Designing a minibinder for Speckle-type POZ protein

The target is Speckle-type POZ protein from Orchesella cincta, possibly a single domain of it.

Target sequence: MIENETNTLVISDFDDVVVKGMLEYLYTGTTYCMAERAPELLQIAEKYNLEGLKENCEYAMAESLSHENAGMFLVLAHTHNAPHLKQRTVGFINW

Starting binder: SRARRERLRRENRIFLESAKRQHIELLAAQARASGGLSAAEVARQRADFEEFISEVSDEMDEEFERNQ

This is the structural model for those sequences.
């Protein structure tokens, strides 16, 4: 027999702002939290195979590159297979 | 100049070492936060990231050689 499950979707590995940001993107094509939460949106976009959102996050992160965040962005670019972010991050440091 | 090139290479090395340390911190957080990562999984992910850093380092060195 197929096991009965609740129909409630629970996304517990991301906080509510990031989940709402993903849902907003799916509904509207944009998300208001991009500037502040792009690294977390990148992760949820990869998990749910949202290539458009993932690319938007890469570009937003590249626009915010700094000496303070470049190391973390390189880690995230490799971990989440984000080639645009990798290219921009390496270029930022090597410049 | 030679001094400028040496400073930039030193700064690149420091950046890459910092990225490796930040990756270790991320793995430690992942090992604590959910079902955990086994020691073997941590070792695999560390080795993979160090290979990636080596490739980035090689790319940076090649750029330096071309710009002499």
């Amino acid at each position: 027999m197929i096991e009965n499950e609740t129909n409630t979707l629970v996304i517990s590995d991301f906080d509510d702002v990031v989940v709402k940001g993903m849902l907003e993107y799916l509904y509207t094509g944009t998300t208001y939290c991009m500037a502040e939460r792009a690294p977390e949106l990148l992760q949820i976009a990869e998990k749910y195979n949202l290539e458009g959102l993932k690319e938007n996050c890469e570009y937003a992160m590249a626009e915010s590159l700094s000496h303070e965040n470049a190391g973390m962005f390189l880690v995230l670019a490799h971990t989440h297979n984000a080639p645009h972010l990798k290219q921009r991050t390496v270029g930022f440091i090597n410049w | 100049s030679r001094a400028r090139r040496e400073r930039l290479r030193r700064e690149n090395r420091i950046f890459l070492e910092s990225a490796k340390r930040q990756h270790i911190e991320l793995l430690a957080a992942q090992a604590r936060a959910s079902g955990g990562l086994s020691a073997a999984e941590v070792a695999r992910q560390r080795a993979d990231f160090e290979e990636f850093i080596s490739e980035v380092s090689d790319e940076m060195d090649e750029e330096f050689e071309r710009n002499q």

All structures and binding effects here come from computing and evaluating modelled interfaces, not from measurement.

Step 1. What does E11R/Q22V/L26R do to the binder? Its E11 has no steady contact, Q22 lies against target M72 and hydrogen-bonds to that residue's backbone, and L26 grazes target V75 and T79. Prediction: the variant binds far better and becomes the working design. R11 hydrogen-bonds to the backbone of target I93, V22 packs against target M72 and V75, and R26 skims the surface nearby. Binder N12 loses its hydrogen bond to target N94. Valine plausibly suits the greasy M72/V75 patch, but no swap can be credited alone.

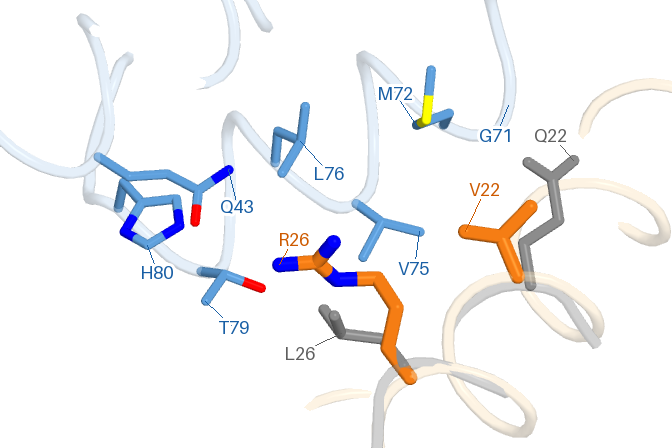
Q22V and L26R near target M72, V75 and L76, with old side chains gray, new ones orange and target residues blue. Dashes in these pictures mark polar contacts in a single prediction; the description keeps to bonds found in a majority of the models.

Step 2. What about R11T, replacing the arginine bonded to target I93's backbone? Prediction: the swap is neutral, and R11 stays. The shorter threonine only brushes I93, so that hydrogen bond seems dispensable here.

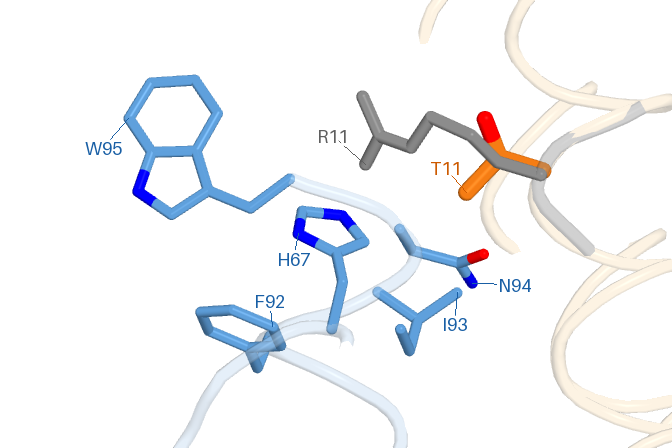
R11T beside target I93, N94 and W95.

Step 3. How does R11A/R26L/F52R fare? R11 bonds to target I93, R26 grazes target Q43, V75, L76 and H80, and F52 rests on target L74, H78 and K86. Prediction: it binds far worse, with no reliable bound arrangement. F52R is a reasonable suspect, since it trades a hydrophobic ring for a positive charge beside target K86, though the other swaps may contribute.

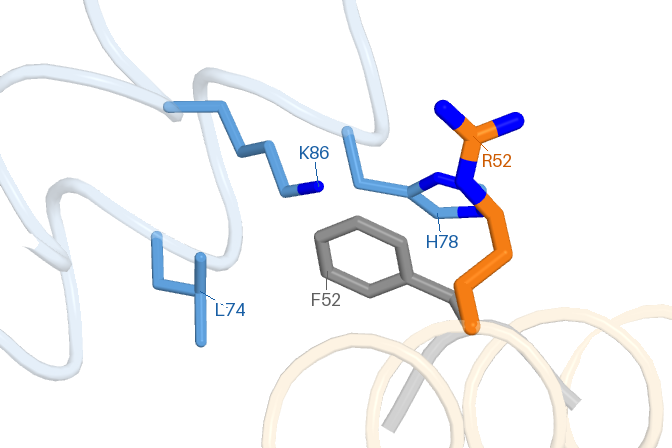
F52R overlaid on the earlier design's pose, near target L74, H78 and K86.

Step 4. What happens with F52H/E59L? F52 sits against target L74, H78 and K86, while E59 forms a salt bridge with the same lysine. Prediction: the pair strongly destabilizes the complex, leaving the binder's placement uncertain. Histidine is more polar than phenylalanine and leucine cannot pair with a charge, so either loss could matter.

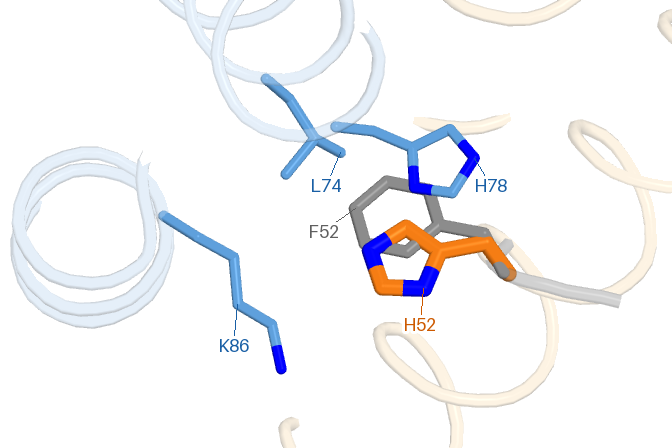
F52H superimposed on the earlier pose, with target L74, H78 and K86.

Step 5. And N12L/F52W? N12 lightly touches target I93 and N94, and F52 occupies its site at target L74, H78 and K86. Prediction: the variant is far inferior by the score, and no dependable pose emerges. Tryptophan keeps the aromatic character but may be too bulky, although N12L could share the blame.

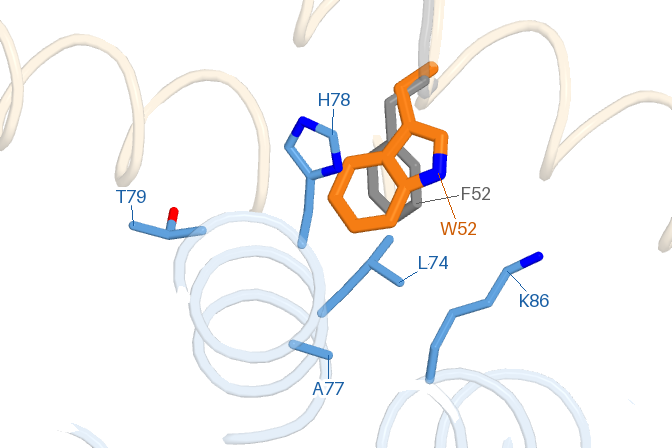
F52W placed on the earlier pose, among target L74, A77, H78 and K86.

Step 6. What does N12H do alone, where the asparagine only skims target I93 and N94? Prediction: it binds better and joins the working design. H12 hydrogen-bonds to target N94, and binder L8 now packs against that residue too. Histidine's slightly longer reach probably restores the polar link lost in step 1.

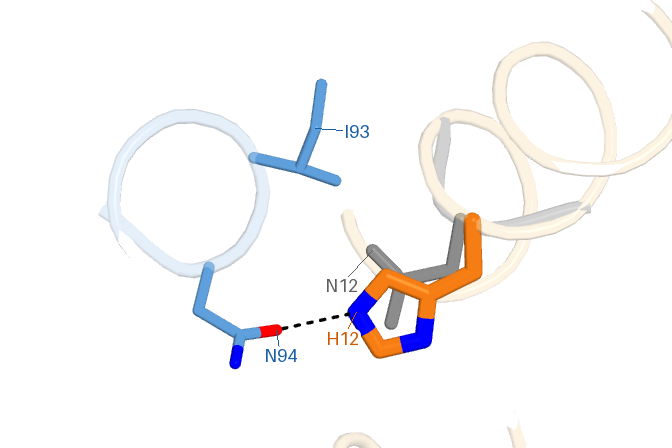
N12H next to target I93 and N94.

Step 7. How does S18L/R26F compare? S18 brushes target G71, and R26 lies loosely by target Q43, V75, L76 and H80. Prediction: the pair underperforms in silico and is dropped. L18 finds no steady partner, while F26 packs against target M72, V75, L76 and T79. Elsewhere, binder F49 gains target H78, but binder F15, A19 and V56 lose their contacts with target T89, G71 and L74, respectively. The new packing may come at the cost of shifting the binder's helices.

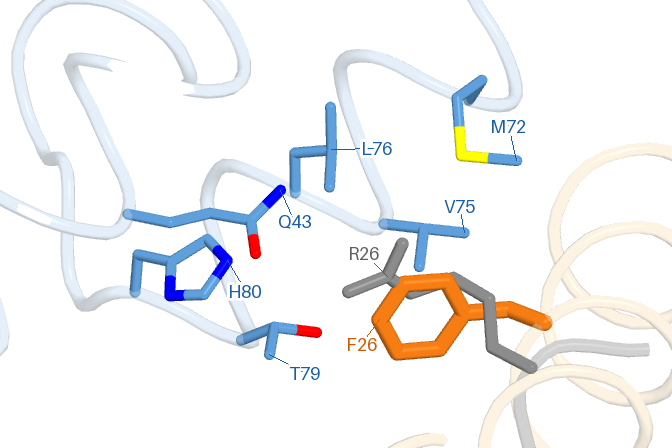
R26F facing target M72, V75, L76 and T79.

Step 8. What comes of F49M, at a ring that rests on target V75? Prediction: the swap is neutral and is not kept. Methionine holds V75 and also reaches target H78, suggesting that a flexible hydrophobic chain serves about as well as an aromatic one.

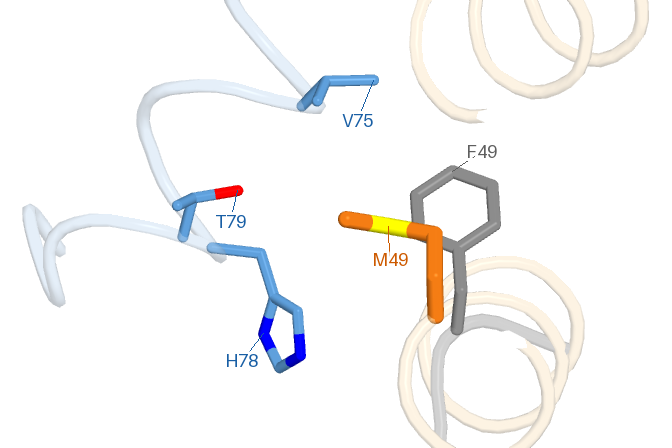
F49M near target V75, H78 and T79.

Step 9. What is the effect of R32A/M60L? R32 has no lasting target contact, and M60 grazes target V90, I93 and N94. Prediction: the pair is beneficial, and both swaps enter the working design. A32 and L60 repeat the old contact pattern, while binder R11 now also leans on target H67. These contacts do little to explain the gain. Alanine's preference for helices or leucine's lower flexibility might help, but neither swap is tested alone.

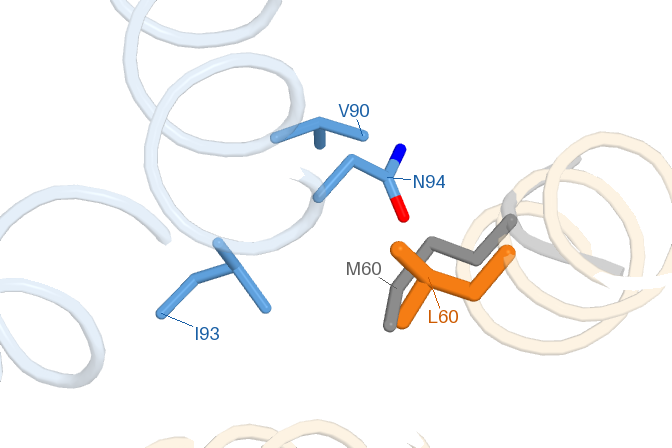
M60L beside target V90, I93 and N94.

Step 10. Where does I24S/F49M lead? I24 has no stable partner on the target, and F49 lies on target V75. Prediction: binding is about the same, so neither swap is adopted. S24 stays out of the interface, and M49 again spans target V75 and H78.

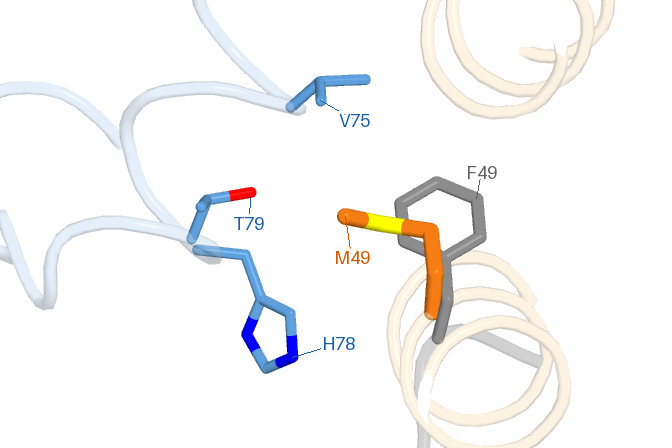
F49M with target V75, H78 and T79.

Step 11. What about L8M, where leucine packs against target N94? Prediction: the variant is level by the score, and L8 remains. Methionine keeps that contact, and binder L60 settles against target V90 and I93 without a clear benefit. Either hydrophobic chain seems adequate at position 8.

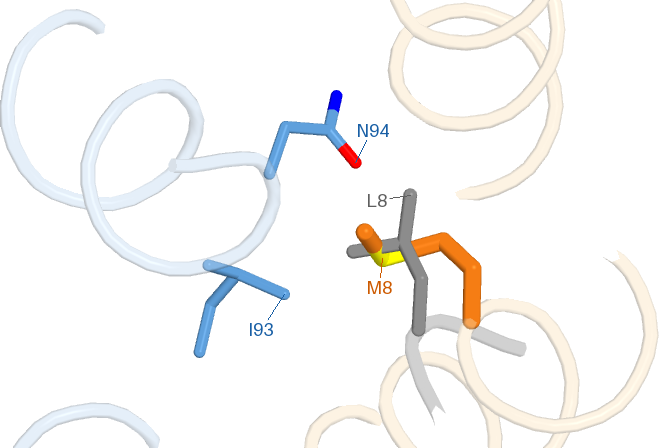
L8M alongside target I93 and N94.

Step 12. How does F49M/E63Q perform? F49 contacts target V75, and E63 lies against target N94. Prediction: the pair is neutral and is set aside. M49 adds target H78, and Q63 adds a hydrogen bond to N94. Such a bond may merely replace one with water, giving little net gain.

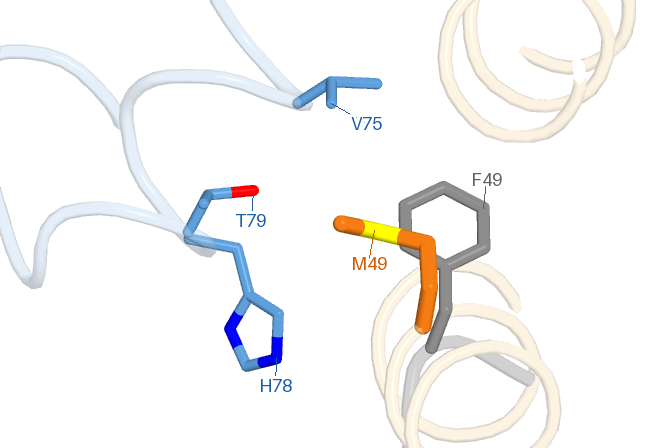
F49M by target V75, H78 and T79.

Step 13. What follows from F52M/I53F? F52 packs against target L74, H78 and K86, and its neighbor I53 just reaches L74. Prediction: the pair is severely deleterious, and the binder has no trustworthy docked position. Methionine may fail to replace the flat ring, or F53 may crowd the site. Every variant that replaces F52 has fared badly, though always with other swaps present.

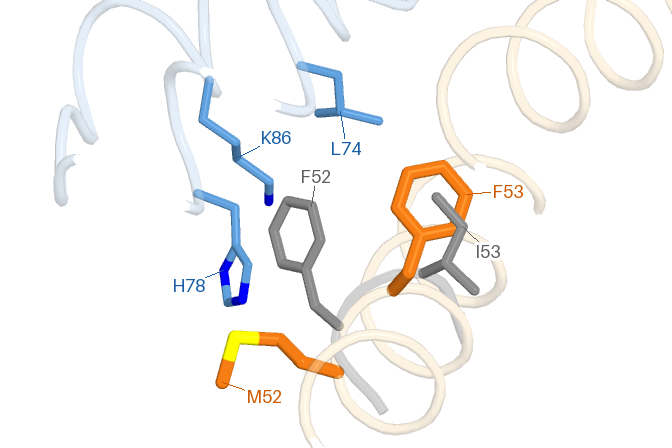
F52M and I53F laid over the earlier pose, near target L74, H78 and K86.

Step 14. What does E6R/F49M/S54D do? Neither E6 nor S54 steadily touches the target, while F49 meets target V75. Prediction: performance in silico is essentially unchanged, as is the working design. R6 and D54 make no steady contacts, which may be why their charges are tolerated. M49 and binder D48 both pick up packing with target H78.

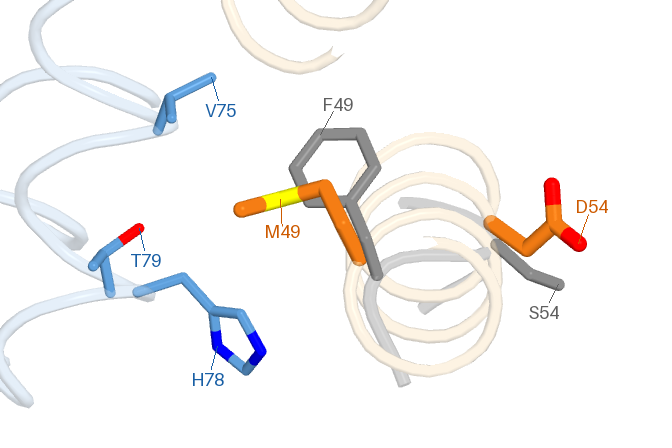
F49M and S54D, with target V75, H78 and T79.

Step 15. How does L8A/A19M turn out? L8 rests on target N94, and A19 on target G71. Prediction: it binds far worse, with no convincing pose. Glycine has no side chain, so a small residue can sit very close to it, and methionine probably pushes the helices apart. Losing L8's packing could also contribute.

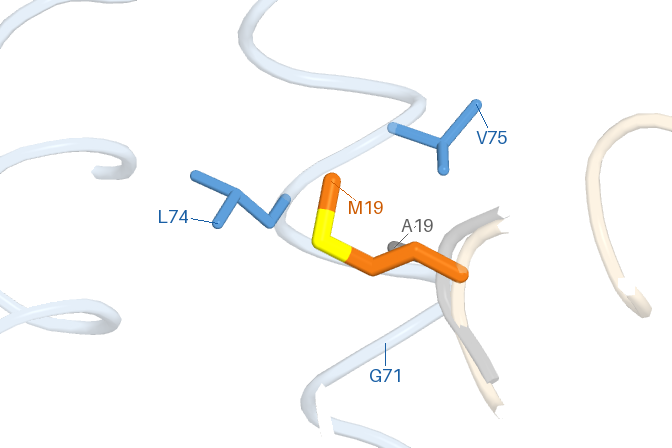
A19M opposite target G71, L74 and V75.

Step 16. What does E63Q do by itself, at the glutamate lying against target N94? Prediction: it is neutral, and E63 stays. Q63 keeps the packing but lacks the hydrogen bond seen in step 12. That bond looks marginal, and the negative charge seems unnecessary.

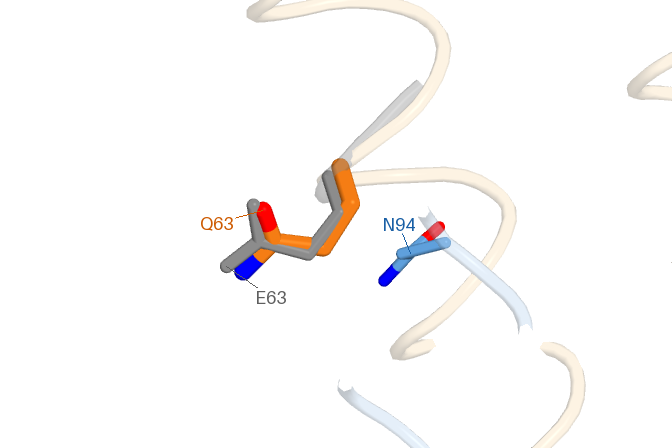
E63Q next to target N94.

Step 17. And E6R alone, at a residue with no steady target contact? Prediction: the complex is neither stabilized nor destabilized, and the swap is left out. R6 also stays clear of the target, consistent with step 14.

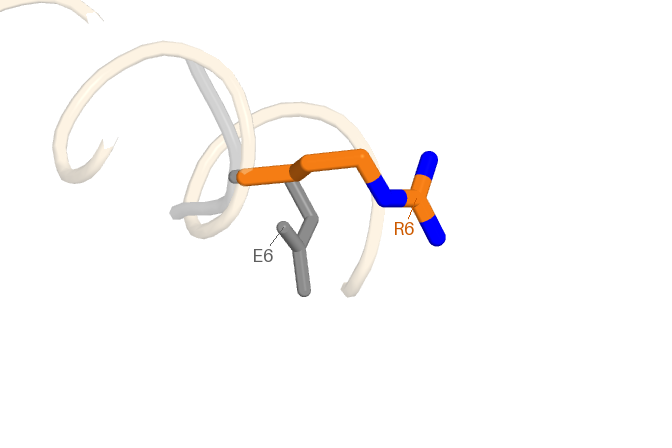
E6R, with no target residue close enough to draw.

Step 18. What results from K20R/E25A/F49M? K20 and E25 lack stable target contacts, and F49 sits on target V75. Prediction: the variant roughly ties with the working design and is not adopted. R20 and A25 remain unengaged, and M49's added contact with target H78 again brings no evident advantage.

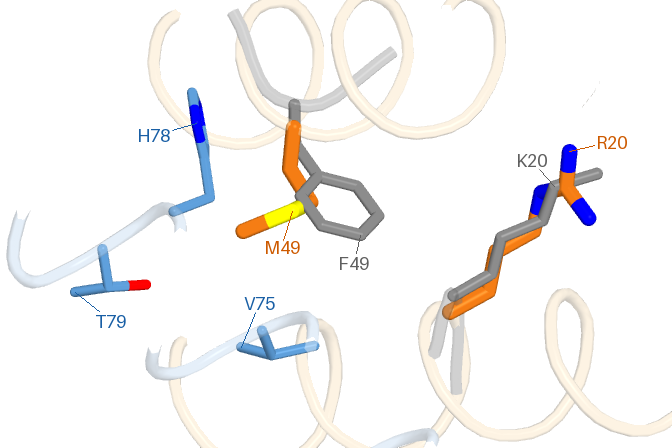
F49M and K20R, with target V75, H78 and T79.

Step 19. What about E51A, at a glutamate with no steady target partner? Prediction: it binds about equally well, and E51 is retained. A51 makes no steady contact either, so this position appears to matter little, despite lying next to F52.

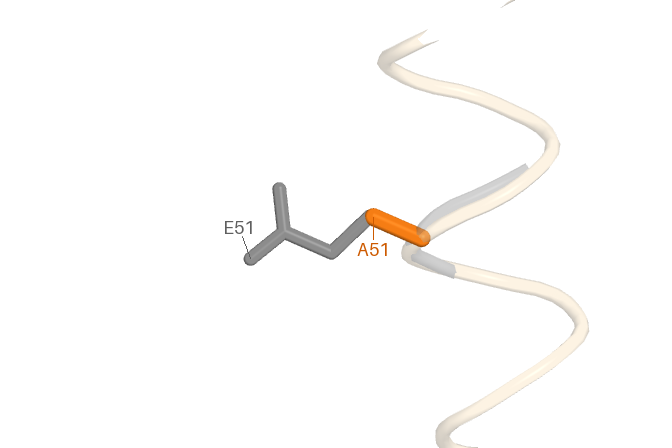
E51A, with no target residue near enough to show.

The best design overall is the one from step 9. It carries E11R/N12H/Q22V/L26R/R32A/M60L, has a confidently modelled interface, and is predicted to bind far better than the start.

Final binder: SRARRERLRRRHRIFLESAKRVHIERLAAQAAASGGLSAAEVARQRADFEEFISEVSDELDEEFERNQ

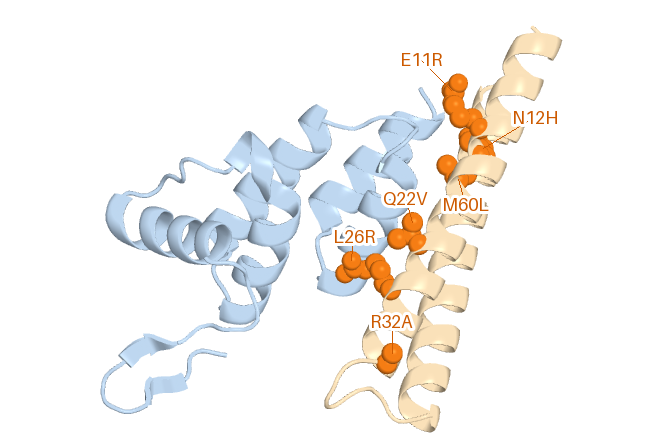
The final complex, with the target pale blue, the binder pale orange and side chains that differ from the start as orange spheres.

What does this target want from a binder? The predictions favor a hydrophobic center supplied by both binder helices. On the first, F15 covers target A70, G71, L74, T89 and I93, small A19 fits against target G71, V22 meets target M72 and V75, and H23 also rests on V75. On the second, F52 lies against target L74, H78 and K86, V56 adds to the packing on L74, and position 49 accepts phenylalanine or methionine over V75.

Around that center, the favored design has polar links: binder H12 to target N94, D48 to target H78, and E59 to target K86. Of these, only H12 is supported by a single swap. Binder R11 bonds to the backbone of target I93 and W95, though threonine did about as well when tried. Position 8 takes leucine or methionine, and position 63 glutamate or glutamine.

The predictions argue against replacing F52, enlarging A19, or combining leucine at 18 with phenylalanine at 26, although all these warnings come from combined swaps. They are largely indifferent to the changes tried at binder positions 6, 20, 24, 25, 51 and 54, and they do not reliably reward extra contacts.